Reading an antibody interface on ribosome-binding factor A

The surface covered on this target, ribosome-binding factor A from Chloroflexota, takes in the start of the chain, the arginine-rich helix that follows, and neighbouring loops. The binder is an antibody Fv. Nothing here is measured in a lab: structures and outcomes alike are computer predictions.

Target sequence: MPSRRIERINHLLRQEIADLLTREVKDATLHSALISITDVETSSDLRSAKVYFSVYGDEEEIKAAEAHLKRASGFLHHNLKERLDLRHTPYLEFVVDRSLARGDRIMRLMRTIEEERGHQEP

Starting binder: VH: QVQLQESGPGLVKPSETLSLTCTVSGYSNERLVDWNWIRQPFGKGLEWMGYIDDDGDTSFNPSLKNRVTISRDTSKNQFSLKLSSVTAADTAVYYCARLDLRTGMTYWGQGTTVTVSS VL: DIQMTQSPSSLSASVGDRVTITCRASQDIDKELNWYQQKPGKAPKLLIYYADSLRSGVPSRFSGSGSGTDYTFTISSLQPEDIATYFCQQYYRSPYTFGGGTKLEIK

Binder residues carry H: for the heavy chain or L: for the light chain, numbered sequentially along each, and unprefixed residues belong to the target. Each candidate is made from, and compared with, the best design so far, called the incumbent. Mutations carry forward only when a candidate takes its place.

Q: H:Asp34 in CDR-H1 forms salt bridges with Arg4 and Arg8. Is H:Asp34Glu predicted to be beneficial, detrimental or neutral?

A: Neutral, so the incumbent stays. Glutamate pairs with Arg4 but not Arg8, and H:Tyr51 stops packing on Arg4. Other nearby aspartates may cover the loss.

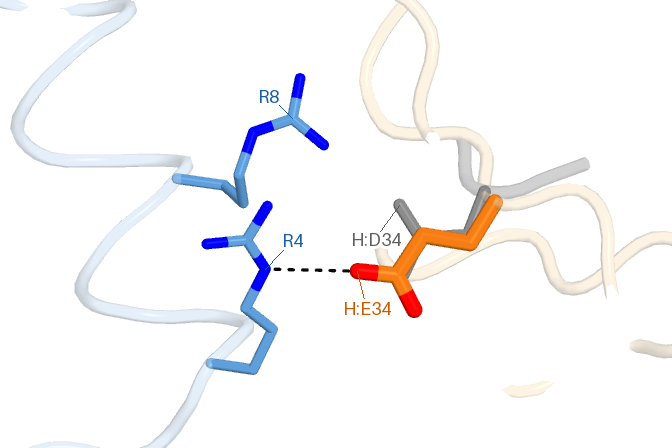
H:Asp34Glu beside Arg4 and Arg8, with the old side chain gray, the new one orange and target residues blue. The close-ups each come from a single predicted structure, whose polar contacts are dashed; some don't hold up in repeat predictions, and the text doesn't count them.

Q: H:Tyr51 in CDR-H2 hydrogen-bonds to Arg4 and packs against it. With H:Tyr51Lys, would the modelled complex be more or less stable?

A: Far less stable, and no reliable binding arrangement emerges. Lysine probably fails by removing the ring that supports Arg4 and bringing positive charge toward the arginines.

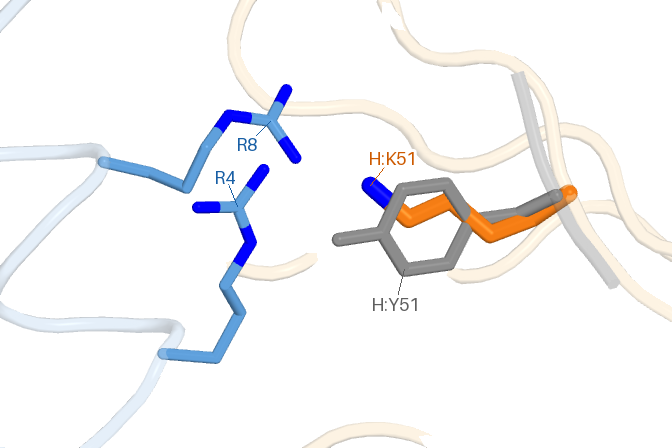
H:Tyr51Lys with Arg4 and Arg8.

Q: H:Asp53 in CDR-H2 pairs with Arg4 and Arg8 and packs on Arg8. L:Tyr92 in CDR-L3 lies against Ser3 and hydrogen-bonds to the backbones of Met1 and Arg4. Is H:Asp53Glu with L:Tyr92Ile predicted to harm or help?

A: It is very harmful, leaving the model unsure where the binder sits. Glutamate's extra length may misplace the charge, or isoleucine may fit poorly; the effects cannot be separated here.

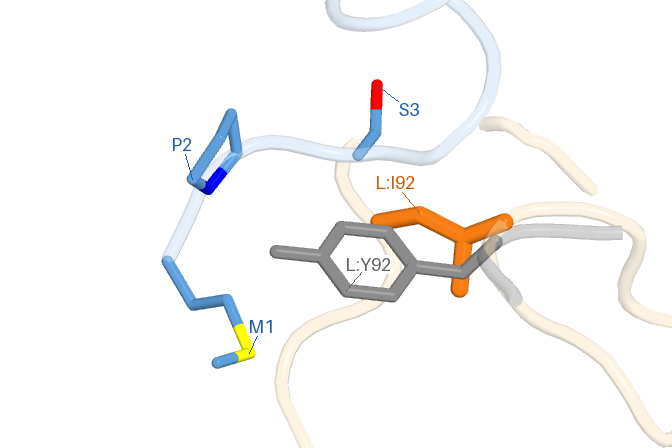
L:Tyr92Ile with Met1, Pro2 and Ser3.

Q: H:Asp34 and H:Asp53 each pair with Arg4 and Arg8. Would you keep or drop a candidate carrying H:Asp34Pro and H:Asp53Gly?

A: Drop it; predicted binding suffers badly, with no dependable placement on the target. The arginines lose acidic partners, and proline and glycine may also disturb the loops' shapes.

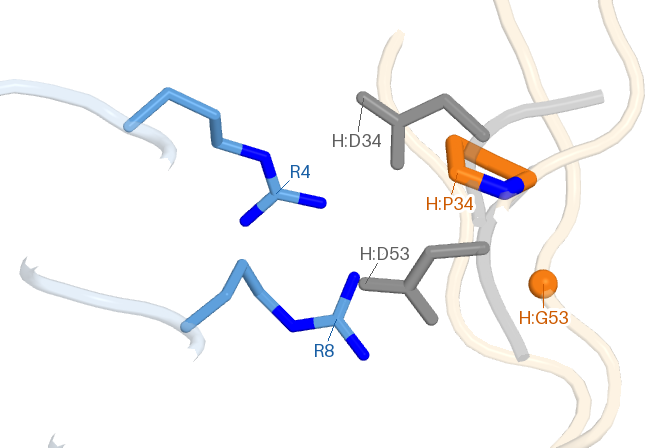
H:Asp34Pro and H:Asp53Gly, laid onto the earlier design's pose, with Arg4 and Arg8.

Q: Neither H:Leu99 in CDR-H3 nor L:Arg55 in CDR-L2 touches the target consistently. How does predicted affinity respond to H:Leu99Gln with L:Arg55Gln?

A: It rises, and this candidate becomes the incumbent. Neither glutamine makes steady contact, though L:Tyr96 gains a hydrogen bond to Arg4 and H:Leu101 stops packing there. The contacts offer no clear explanation; loop adjustment or reduced positive charge may contribute.

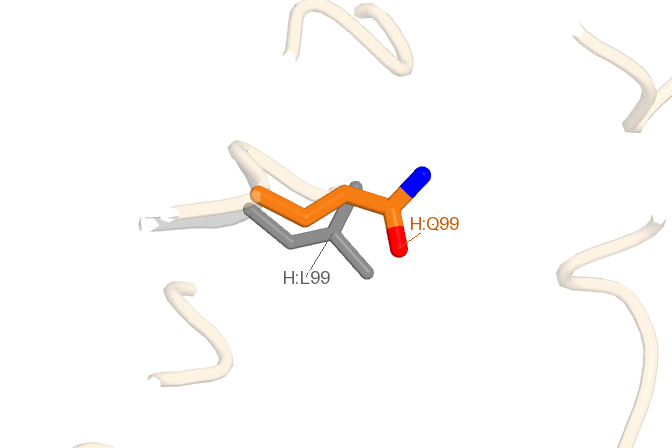
H:Leu99Gln, with no target residue close enough to draw.

Q: H:Asp57 in CDR-H2 has no lasting target contact. Which label fits the prediction for H:Asp57Lys: beneficial, detrimental or neutral?

A: Neutral, and the incumbent holds. Lysine also stays clear of the target, which probably makes the charge reversal tolerable. Elsewhere, L:Ser53 gains a hydrogen bond to Arg87, while H:Asp55 loses its salt bridge with Arg8.

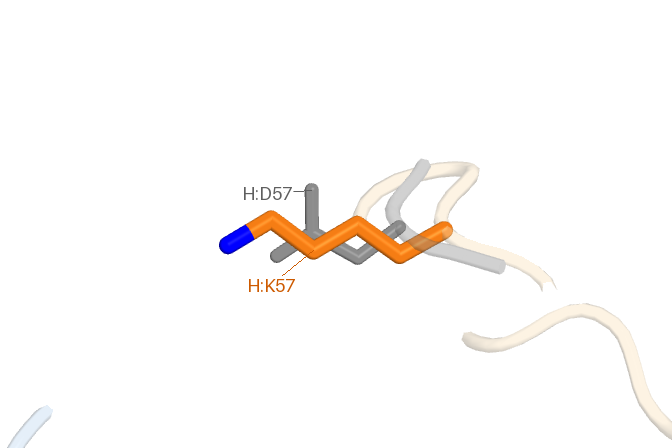
H:Asp57Lys, with no target residue within drawing range.

Q: L:Glu32 in CDR-L1 hydrogen-bonds to Ser3 and both packs and pairs with Arg5. L:Tyr50 in CDR-L2 grazes Arg5 and Ser44. Would L:Glu32Arg with L:Tyr50Val make the modelled complex more or less stable?

A: Less stable. The new arginine still packs on Arg5 but sets like charges together, while valine makes no steady contact. The H:Asp34 bridge to Arg8 and the L:Tyr96 bond to Arg4 also disappear. Repulsion is a plausible cause, though valine may share the blame.

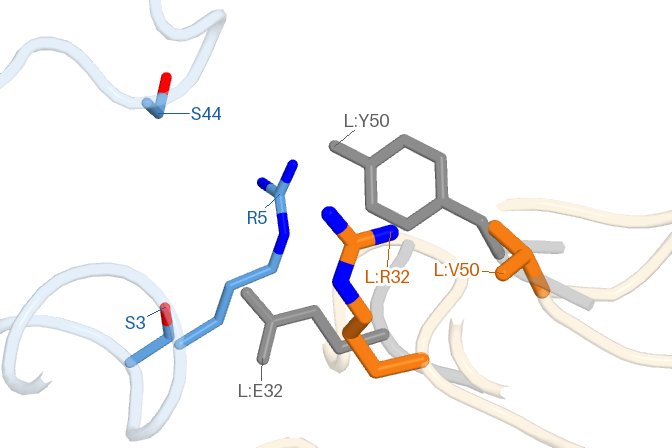
L:Glu32Arg and L:Tyr50Val with Ser3, Arg5 and Ser44.

Q: H:Arg31 in CDR-H1 packs on Leu12 and pairs with Glu16, while H:Asp54 in CDR-H2 pairs with Arg8. Is H:Arg31Ser with H:Asp54Leu expected to be harmful or helpful?

A: Harmful. The serine position makes a backbone hydrogen bond to Arg8, but leucine only brushes that arginine, and H:Asp34 loses its bridge to it. Weaker charge pairing around Arg8 may be responsible, although neither mutation is tested alone.

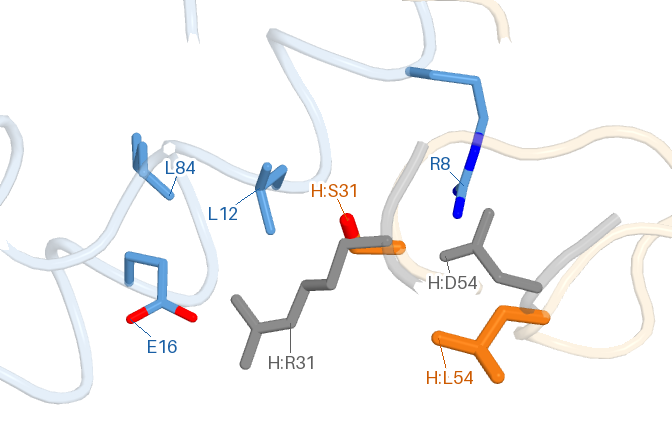
H:Arg31Ser and H:Asp54Leu with Arg8, Leu12, Glu16 and Leu84.

Q: H:Asp34 pairs with Arg4 and Arg8, and L:Tyr50 skims Arg5 and Ser44. H:Asp57 and the CDR-H3 residue H:Gly104 make no steady contact. Would you keep or drop the combination of H:Asp34Glu, H:Asp57Lys, H:Gly104Asp and L:Tyr50Leu?

A: Keep it; predicted binding improves, and all four mutations enter the incumbent. H:Asp104 forms a salt bridge with Arg5, and L:Leu50 packs on Ser44 and Asp45. CDR-H3 also gains packing on Arg5 and backbone hydrogen bonds to Arg87. Meanwhile, H:Glu34 hardly reaches Arg4, and H:Lys57 puts a like charge near it. Those two mutations were each neutral earlier, so the gain plausibly comes from H:Asp104, L:Leu50 or the combination.

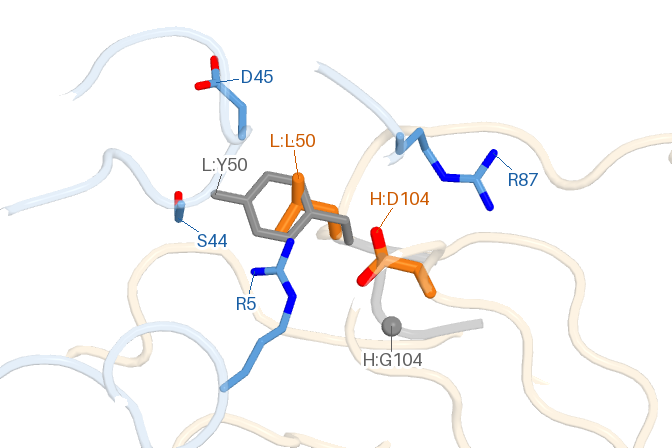
L:Tyr50Leu and H:Gly104Asp with Arg5, Ser44, Asp45 and Arg87, the earlier binder laid onto the new pose.

Q: L:Tyr92 now packs on Pro2 and Ser3 and hydrogen-bonds to the backbones of Met1 and Arg4. What happens to predicted affinity with L:Tyr92Ser?

A: It holds steady, as does the incumbent. Serine makes only glancing contact with Ser3 and Arg4, but neighbouring L:Arg93 picks up a hydrogen bond to the Met1 backbone, perhaps compensating for the missing tyrosine.

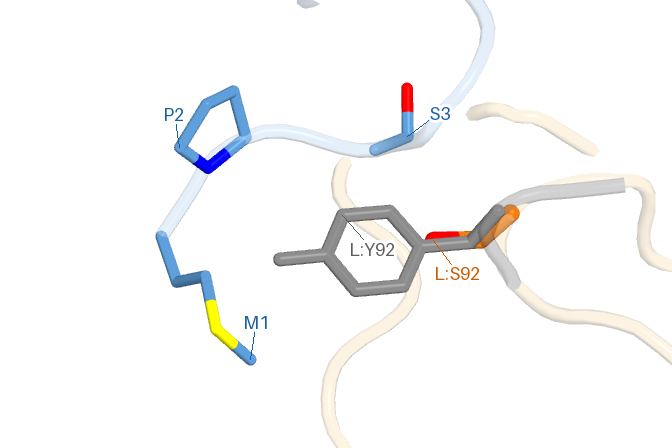
L:Tyr92Ser with Met1, Pro2 and Ser3.

Q: H:Leu32 in CDR-H1 packs on Arg8 and Leu12, and H:Glu34 just reaches Arg4. Is H:Leu32Tyr with H:Glu34Gln computed to be beneficial, detrimental or neutral?

A: Neutral, so neither is adopted. Tyrosine covers the same residues as leucine, and glutamine stays marginal. H:Asp55 gains a bridge to Arg4, while L:Tyr92 loses some contact. The charge at H:34 appears dispensable in this setting.

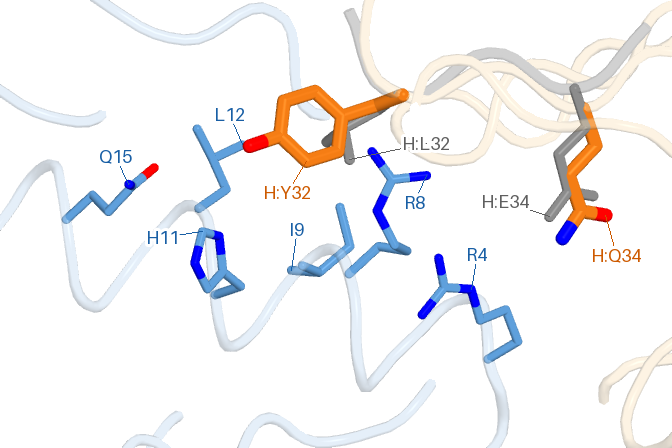
H:Leu32Tyr and H:Glu34Gln with Arg4, Arg8, Ile9, His11, Leu12 and Gln15.

Q: H:Arg31 pairs with Glu16, and H:Thr103 in CDR-H3 makes a backbone hydrogen bond to Arg87. With H:Arg31Ser and H:Thr103Tyr, is the modelled complex more or less stable?

A: About equally stable, leaving the incumbent in place. Serine loses touch with the target. Tyrosine keeps the backbone bond, hydrogen-bonds to Asp85 and packs along Asp85, Leu86 and Arg87. Gain and loss may cancel, or both may matter little.

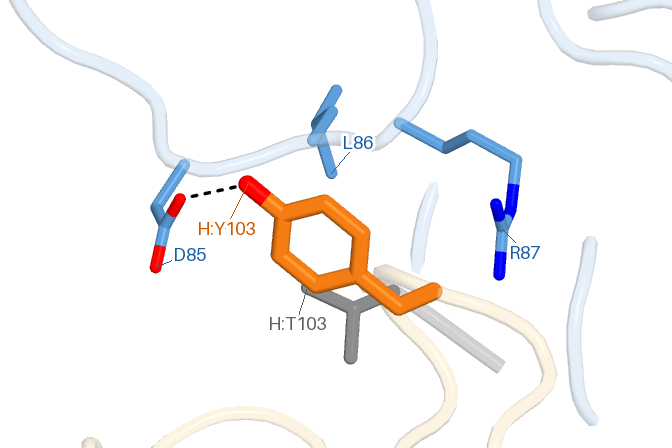
H:Thr103Tyr with Asp85, Leu86 and Arg87.

Q: H:Asp53 bridges to Arg4 and Arg8, while L:Gln55 sits at the edge of contact with Arg87. Is H:Asp53Thr with L:Gln55Tyr predicted to harm or help?

A: It harms. Threonine packs on Arg8 but cannot form salt bridges, and tyrosine finds no steady partner. H:Glu34 gains a bridge to Arg8 as H:Asp55 loses its own. The missing aspartate is the likelier cause, though it is not isolated.

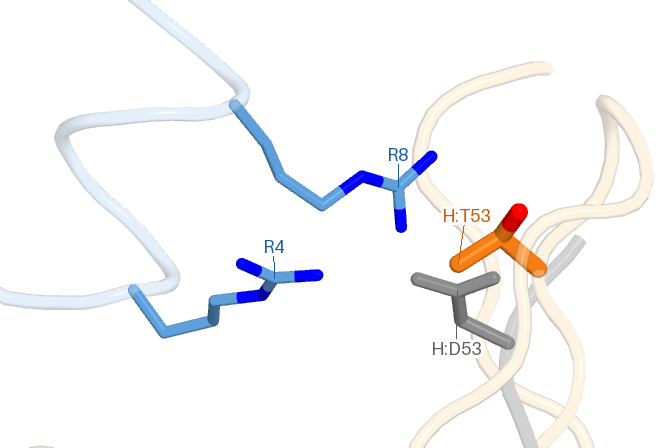
H:Asp53Thr with Arg4 and Arg8.

Q: L:Tyr49, a framework residue next to CDR-L2, hydrogen-bonds to Arg87 and packs against it. Would you keep or drop L:Tyr49Leu?

A: Keep it; predicted binding improves, making this the incumbent. Leucine retains the packing without the hydrogen bond, and L:Glu32 regains packing on Arg5. Backbone bonds from H:Thr103 to Arg87 and L:Tyr92 to Arg4 are lost. The smaller side chain may let the surfaces settle better, but the contacts alone do not explain the gain.

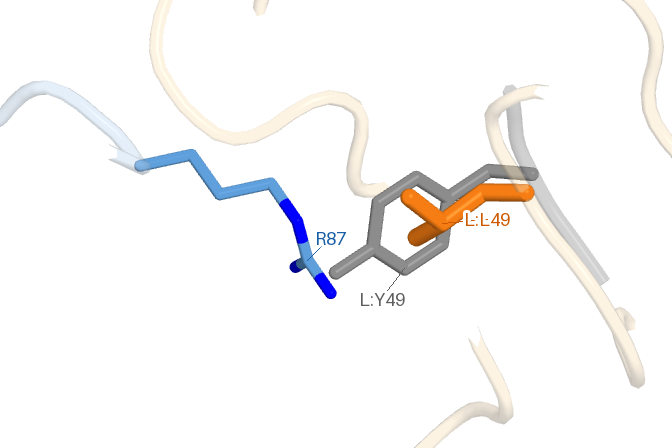
L:Tyr49Leu with Arg87.

Q: H:Thr103 now grazes Asp85 and Arg87, and L:Ile29 in CDR-L1 has no steady contact. L:Leu50 packs on Ser44 and Asp45, while L:Tyr92 bonds to the Met1 backbone and packs on Pro2 and Ser3. How does predicted affinity change with H:Thr103Pro, L:Ile29Thr, L:Leu50Tyr and L:Tyr92Gly?

A: It falls sharply. Proline and threonine make no steady contact, tyrosine trades packing for a hydrogen bond to the Ser44 backbone, and glycine offers only a backbone bond to Arg4. L:Leu49 also leaves Arg87. Lost packing and altered loop shapes could both contribute, and no single mutation can be blamed.

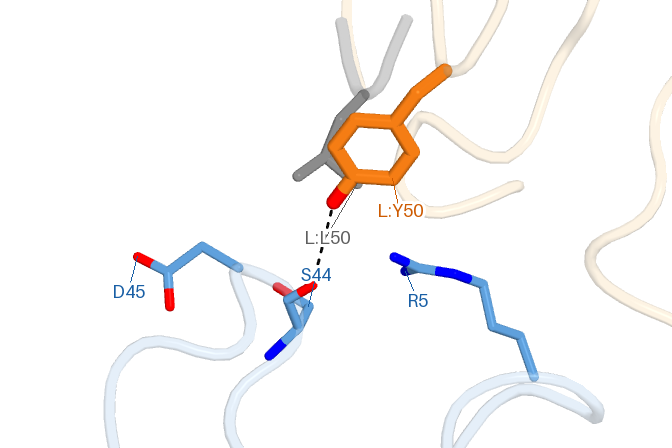
L:Leu50Tyr with Arg5, Ser44 and Asp45.

Q: H:Asp53 pairs with Arg4 and Arg8, and L:Leu50 rests on Ser44 and Asp45. Would you expect H:Asp53Lys with L:Leu50Tyr to be beneficial, detrimental or neutral?

A: Strongly detrimental in the prediction. Lysine puts positive charge beside Arg8, and H:Asp55 loses its bridge there, although H:Glu34 now pairs with both arginines. Tyrosine packs and hydrogen-bonds at Ser44 and Asp45, so the charge reversal looks the likelier culprit, without clearing tyrosine.

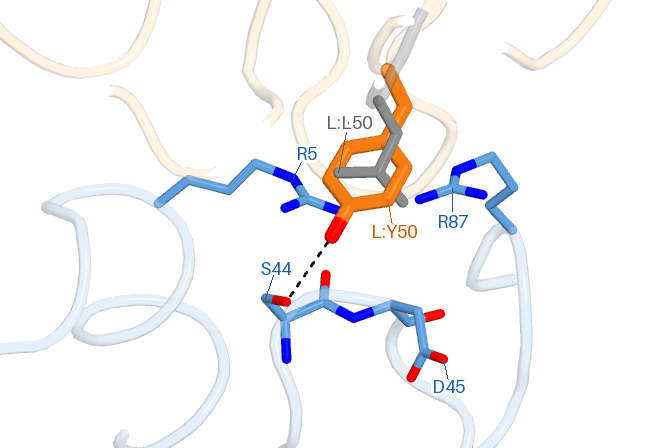
L:Leu50Tyr with Arg5, Ser44, Asp45 and Arg87.

Q: L:Tyr92 bonds to the Met1 backbone and packs on Pro2 and Ser3. With L:Tyr92Ile alone, would the modelled complex be more or less stable?

A: Less stable. Isoleucine packs on Ser3 and makes a backbone bond to Arg4, but loses Met1 and Pro2. Contacts of L:Asp30 and L:Leu50 with Ser44, and of H:Leu101 with Arg5, also go, despite gains around Arg4 and Arg8. Since serine was tolerated earlier, losing the ring seems an insufficient explanation; a branched, nonpolar side chain may shift the fit.

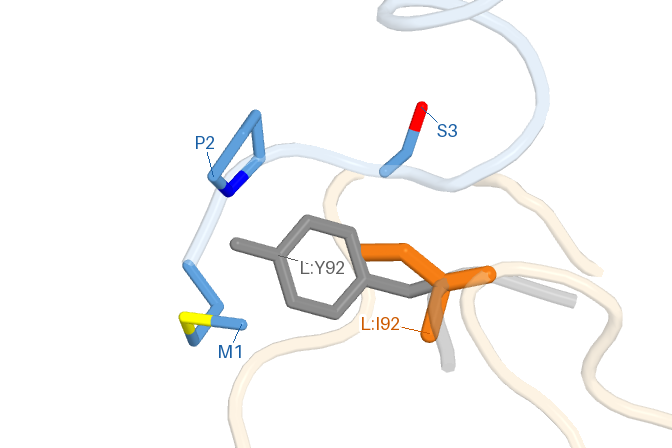
L:Tyr92Ile with Met1, Pro2 and Ser3.

The best design overall is the incumbent established by L:Tyr49Leu, which also carries H:Asp34Glu, H:Asp57Lys, H:Leu99Gln, H:Gly104Asp, L:Tyr50Leu and L:Arg55Gln. It is predicted to bind far better than the start, with a confidently modelled interface.

Final binder: VH: QVQLQESGPGLVKPSETLSLTCTVSGYSNERLVEWNWIRQPFGKGLEWMGYIDDDGKTSFNPSLKNRVTISRDTSKNQFSLKLSSVTAADTAVYYCARQDLRTDMTYWGQGTTVTVSS VL: DIQMTQSPSSLSASVGDRVTITCRASQDIDKELNWYQQKPGKAPKLLILLADSLQSGVPSRFSGSGSGTDYTFTISSLQPEDIATYFCQQYYRSPYTFGGGTKLEIK

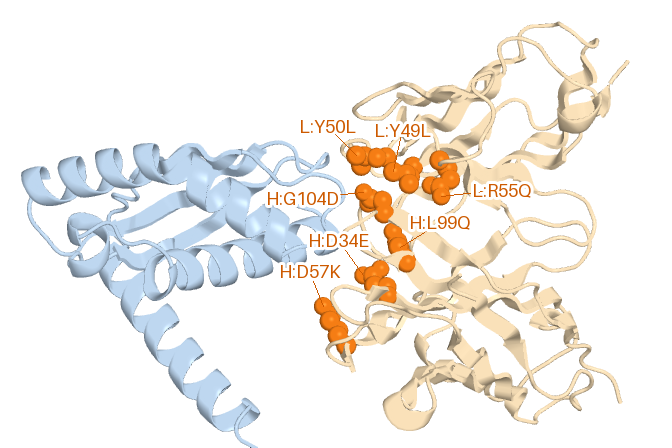
The whole final complex, with the target pale blue, the binder pale orange and side chains that differ from the start as orange spheres.

The predictions favor a binder that meets this target's helix arginines with acids. H:Asp53 serves Arg4 and Arg8, supported at Arg8 by H:Asp54 and H:Asp55, while L:Glu32 and H:Asp104 serve Arg5. Every candidate replacing H:Asp53 fares worse, even with glutamate, though each carries another mutation too.

Around these charges, the predictions favor close packing: leucines at L:49 against Arg87, L:50 against Ser44 and Asp45, and H:101 against Arg5, with H:Arg102 along the Asp85 to Arg87 loop. Leucine or tyrosine appears to suit H:32, over Arg8 and Leu12. Tyrosine or serine suits L:92 at the start of the target chain, and tyrosine is best retained at H:51.

They argue against positive side chains facing the arginines at H:51, H:53 or L:32, although lysine is tolerated at the more peripheral H:57. Isoleucine at L:92 is disfavored, as are the combinations that put proline and glycine into contact loops. Extra hydrogen bonds alone are no assurance of better predicted binding.